Mutating a nanobody against a bacterial DUF4440 protein

The starting design was a nanobody set against a bacterial DUF4440 domain-containing protein, mainly through its CDR1 and CDR3 loops. All structures and binding outcomes here were computed, not measured. Numbering is sequential along each chain rather than by an antibody scheme.

Target: MEISRKDRETLERLEQELWDSDIDKERLQELLADDFFEFGRSGRVWYRENTLATTRQKKDTLSPLPELHIRLLDENIAQVTYDSAFSYDGIVEHTHRNSIWSRTTNGWELRFHQGTPFSLPPENQE

Starting binder: QVQLQESGGGLVQAGGSLRLSCAASAADISNYDMGWYRQAPGKERAAAAAAIGDDRTYAADSVKGRFTISRDNAKNTVYLQMNSLKPEDTAVYYCAASGPLPRSPRYWGQGTQVTVSS

Computed backbone of the complex, before any changes:
């Protein structure tokens, strides 16, 4: 099943919005499905209420997101995968990321997000 | 914005104990991973010593069995119980709060000095 260009462009924008430091809590509430949850980098399970309660601040990294891979798992279910790089205290953390979006009558909603940290090989980075 | 205030540091002889406290305001710590980081003399960055998520804890190998992290959500406070202290535990200890997304940054307290004399 191949994703339409319109849906791909929509999902690319929506995934980027999750990383936008300007997104406010009301907008994040609109993007997150009622049963949203995520597996955080620490291994903790974060439920919708937890994610909405944490604060965000502007950072110079990770925007825009490059190299998003988007596929339909079903007519109304899309998977977005990519790698992110985020600088913590001068150390760049690389993370494999996975998002599951579902299409509703009100548009696409995020059902699940997961980040899995990984290490790049030393000195011979591609 | 999450605000964190450490207390309980000081000078202690080797083998002794200290209890650090981190009081939080402007946010409910139950919605964060909480941690204690320490920056030893001459090091550029603080390294994680102990951390607590929902109900799981972590302690670095160098302090495992000696340091215990806990939280009291009703008091919005995180504790670090440090036993069997060694001179190499000398550092500035920082409380930190982390959320699930990378754009939810790690929030830091001002730090509290722990000095362990031989």

In CDR1, Y32 touched target R44, T54 and T55, while D33 formed a salt bridge with target R44. In CDR3, P100 nestled among target E38, W46, T51 and T54. Each variant below added binder mutations to the best design so far.

The P100E/R103P variant was predicted to underperform the starting design. The pose shifted, and E100 paired with target R41 and R97 but left T51 and T54. P103 lacked the arginine's hydrogen bonds to the target backbone at W19 and T61.

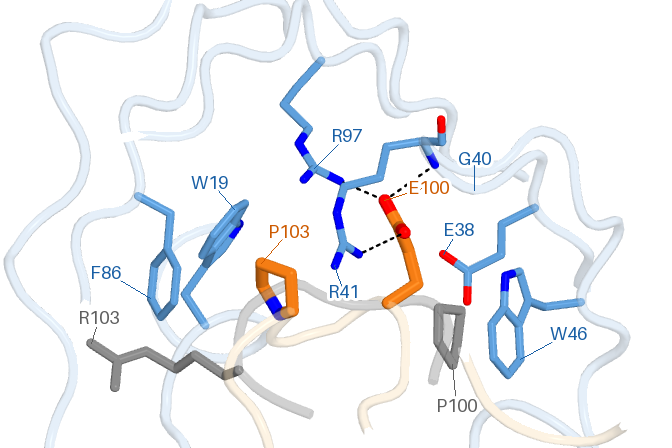
P100E/R103P near target W19, R41 and R97, with old side chains gray, new ones orange and target residues blue. These views use one predicted model apiece and draw its polar contacts as dashes; some don't hold up in repeat predictions, and the text doesn't count them.

S104D/P105D made the nanobody bind better in the model, and was carried forward. Where serine had made little contact, D104 formed a salt bridge with target R97, despite lying near E38. D105 paired with target K59 and hydrogen-bonded to the Q57 backbone. Acidic side chains plausibly suited these basic neighbors.

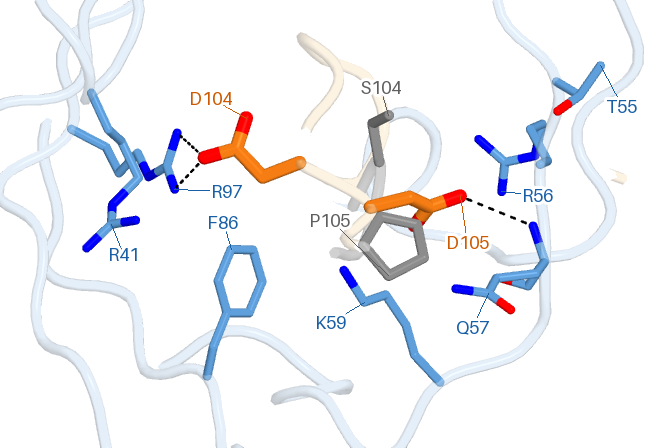
S104D/P105D near target Q57, K59 and R97, with the old binder laid onto the new pose.

For predicted binding, S98R/L101A was very harmful. R98 reached target E93, though beside the like-charged R41. Shortening binder L101 kept its backbone hydrogen bond but gave up packing against target L18 and W19, a possible source of the loss.

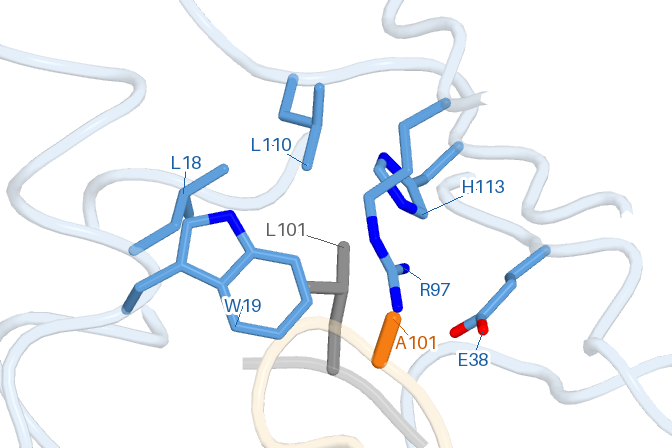
L101A near target L18, W19, E38 and H113.

I'd call Y32S/I52D/R56Q a heavy loser for predicted binding. The original residues had contacted target S42, R44, T54 and T55. The variant could not be placed reliably, so there were no new contacts to explain the result.

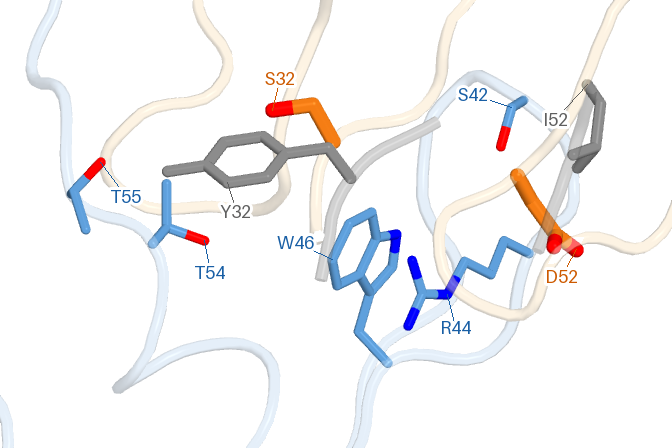
Y32S/I52D with target S42, R44, T54 and T55.

S98R/P102L/D105G was flagged as probably tighter in the model, and became the best design so far. L102 traded proline's contacts for target W19, F36, T51 and H113, a largely aromatic patch suited to leucine. Its backbone also hydrogen-bonded to target E38 and R56. R98 paired with target E93, while G105 surrendered the bridge to target K59. No single mutation could take the credit, but S98R was evidently tolerable in this company.

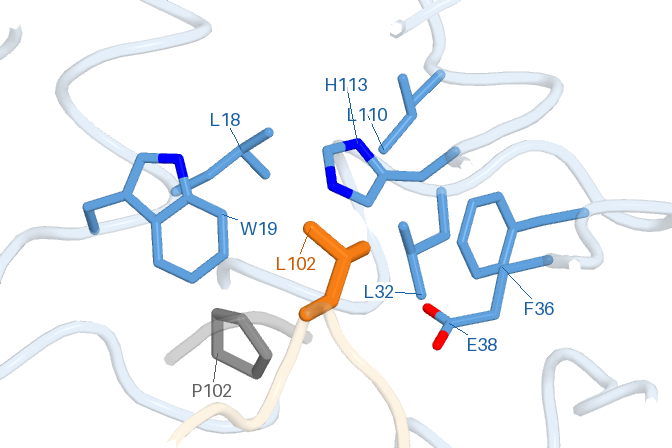
P102L among target W19, F36, E38 and H113.

In summary, Y32W/P100E was a large predicted setback. W32 held no steady contact, and E100 left target T51 and T54 for G40, R41 and S42. In the shifted pose, binder D33 switched from target R44 to R41. Both variants with E100 thus moved the binder, suggesting that glutamate fitted proline's niche poorly.

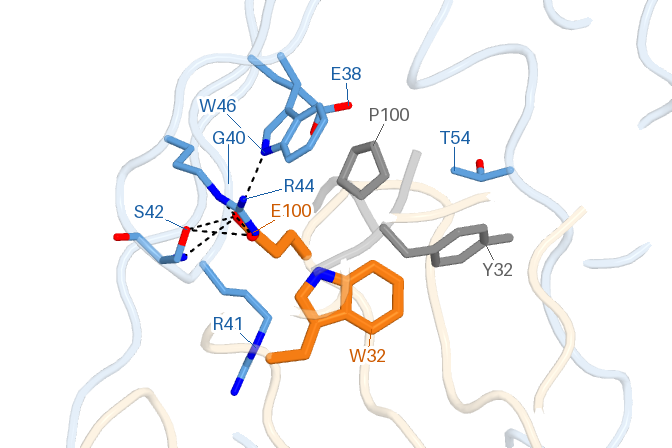
Y32W/P100E near target S42, R44, W46 and T54.

The L102S/D104S variant's modelled binding fell short of the best design so far. S102 lost the aromatic patch and made only a backbone hydrogen bond to target Y88. S104 contacted target Q57 but lacked the aspartate's bridges to R41 and R97. Serine apparently replaced neither bulk nor charge.

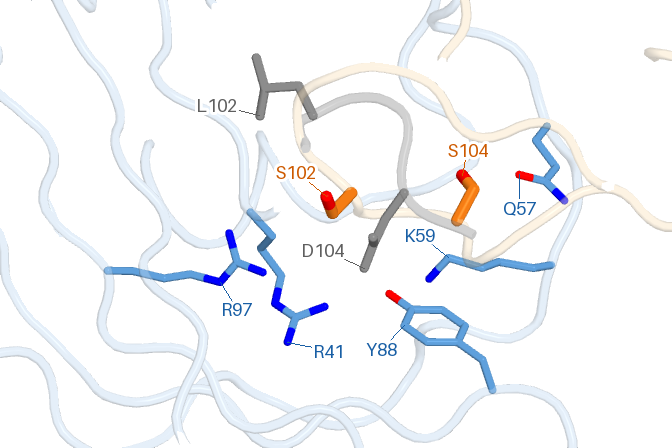
L102S/D104S near target R41, Q57, Y88 and R97, with the old binder laid onto the new pose.

Y32A/Y107W made predicted binding far worse. A32 only grazed the target. Binder Y107 had hydrogen-bonded along target T55, R56 and Q57, whereas tryptophan, larger and without a hydroxyl, merely leaned on Q57.

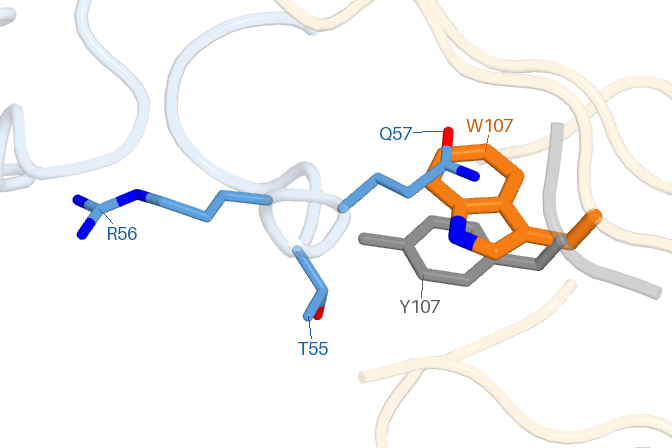
Y107W beside target T55, R56 and Q57.

For computed binding, D33G/P100A/R106L was very damaging. G33 lost the polar links to target S42 and R44, and A100 covered less of proline's niche. L106 exchanged a salt bridge with target E93 for packing against Y88. Any of these losses could have contributed.

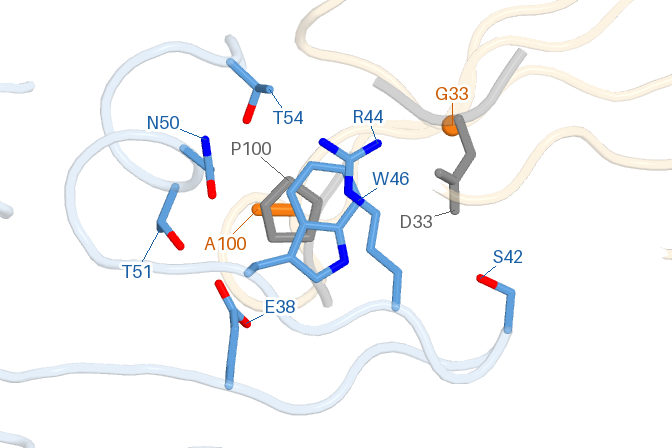
D33G/P100A near target S42, R44, W46 and T51.

I'd count R98S/P100G as a loser for predicted binding. S98 gave up the bridge to target E93, and G100 scarcely reached target E38 and W46. Replacing a rigid ring with glycine may also have loosened the loop.

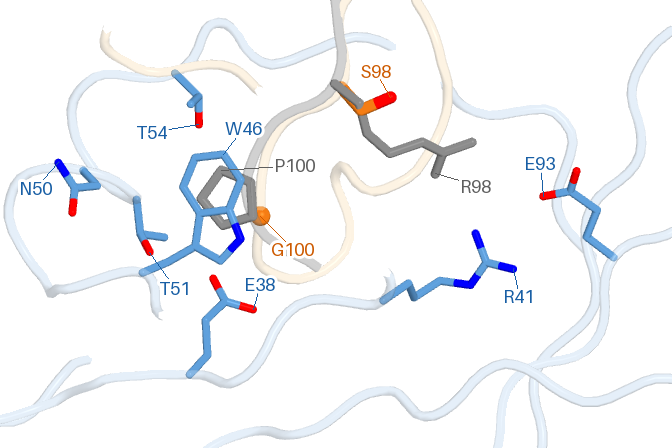
R98S/P100G near target E38, W46 and E93.

G53R/L101I/L102I was flagged as probably looser in the model than the best design so far. R53 touched target S42 as binder I52 lost that contact. Both isoleucines retained the backbone hydrogen bonds, although I102 swapped target F36 and T51 for L18 and E38. These modest changes did not clearly explain the result.

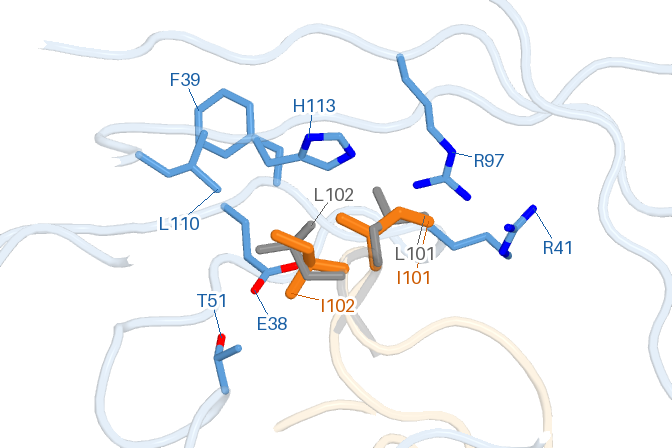
L101I/L102I near target E38, R41, R97 and H113.

D33Q/L101T/Y107R amounted to a large predicted setback. Neutral Q33 lost the bridge to target R44. T101 left target E38 and R97 for T51 and T54, and R107 kept none of the tyrosine's hydrogen bonds. Contacts in both loops gave way together, so the cause could not be narrowed down.

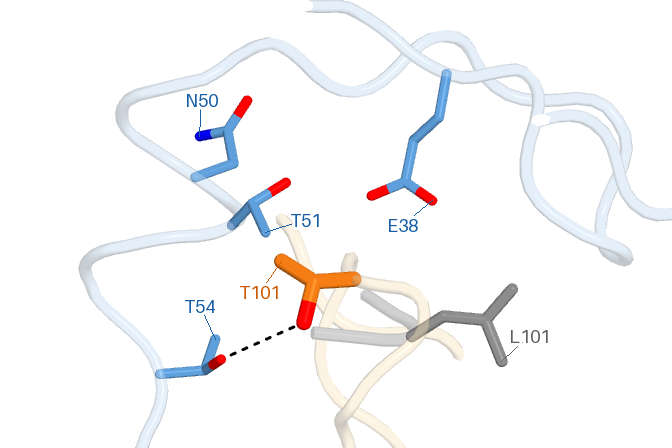
L101T near target E38, T51 and T54, with the old binder laid onto the new pose.

The G99M/R103Q variant's predicted binding fell far below the best design so far. M99 gained packing against target R56 and Q57. However, Q103 only brushed target L28, T51, T54 and T55, where arginine had packed and hydrogen-bonded to the backbone. Glutamine may have lacked the reach, or methionine may have disturbed the loop.

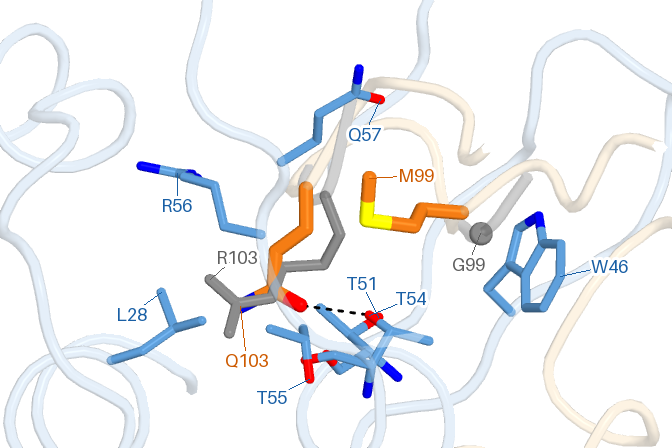
G99M/R103Q near target T51, T54, R56 and Q57.

S30A/P100T/L102R made the nanobody bind far worse in the model. A30 kept its backbone bond to target R44, while T100 hydrogen-bonded to target E38 but lost N50, T51 and T54. R102 left the aromatic patch and lay against target R56, a probably unfavorable meeting of positive charges.

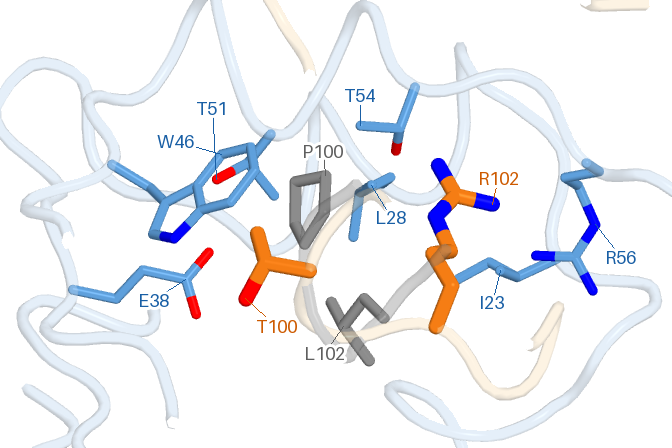
P100T/L102R near target E38, W46 and R56, with the old binder laid onto the new pose.

For predicted binding, Y32L/Y107F was harmful. L32 retained the backbone bond to target R44 but lost T54 and T55. F107 still rested on target Q57, without any hydrogen bonds. This suggested a role for the tyrosine hydroxyls, although neither position was changed alone.

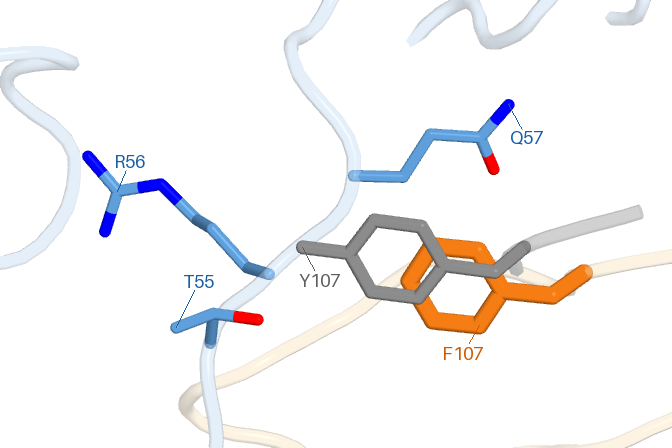
Y107F beside target T55, R56 and Q57.

I'd call L101E/R106T a winner for predicted binding, and it was kept. Leucine had already lain beside target R41 and R97. Glutamate formed salt bridges with both while preserving the backbone bond to target E38. T106 held its backbone bond to target Q57 but lost the bridge to E93. The charge match at binder position 101 seemed the likelier benefit, though the mutations were not separated.

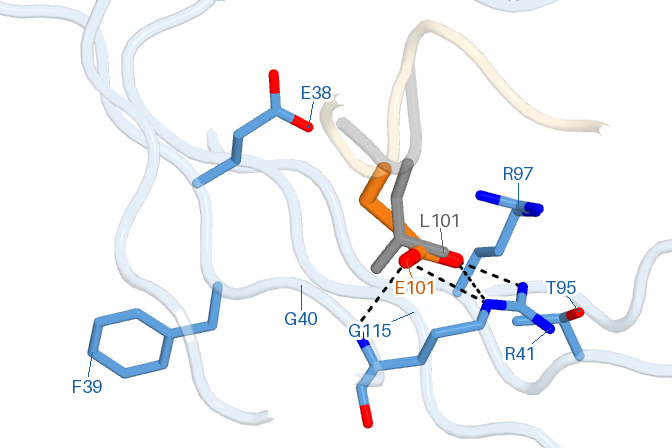
L101E near target E38, G40, R41 and R97.

That variant was the best overall, predicted to bind far better than the start and with a confidently modelled interface. It carried S98R/L101E/P102L/S104D/P105G/R106T.

Final binder: QVQLQESGGGLVQAGGSLRLSCAASAADISNYDMGWYRQAPGKERAAAAAAIGDDRTYAADSVKGRFTISRDNAKNTVYLQMNSLKPEDTAVYYCAARGPELRDGTYWGQGTQVTVSS

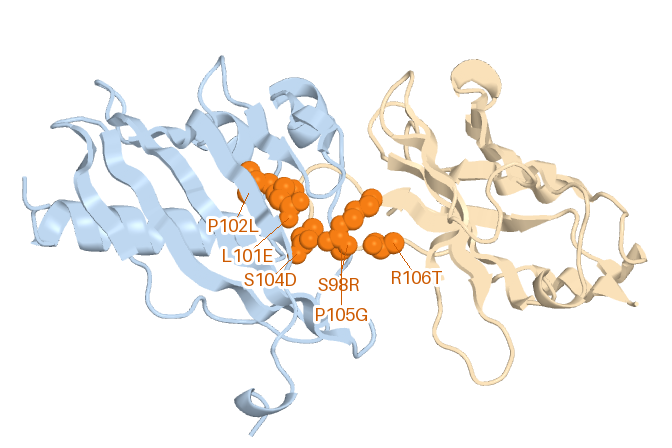
The final complex, with the target pale blue, the binder pale orange and side chains that differ from the start as orange spheres.

Against this target, the predictions favored a CDR3 that combined charge pairing with hydrophobic packing: acids at 101 and 104 facing target R41 and R97, and leucine at 102 against target W19, F36 and H113. Around these, they favored arginine at 98 near target E93, glycine at 99, proline at 100 against target W46, and arginine at 103 reaching target T51 and T54. They also favored keeping tyrosines at binder 32 and 107 along the target's T54 to Q57 loop, and binder D33 opposite target R44.

The changes to avoid were replacing binder P100, D33, R103 or either tyrosine, putting serine or arginine at 102, and putting small or beta-branched residues at 101. Because every variant combined mutations, these preferences remained inferences about positions acting together.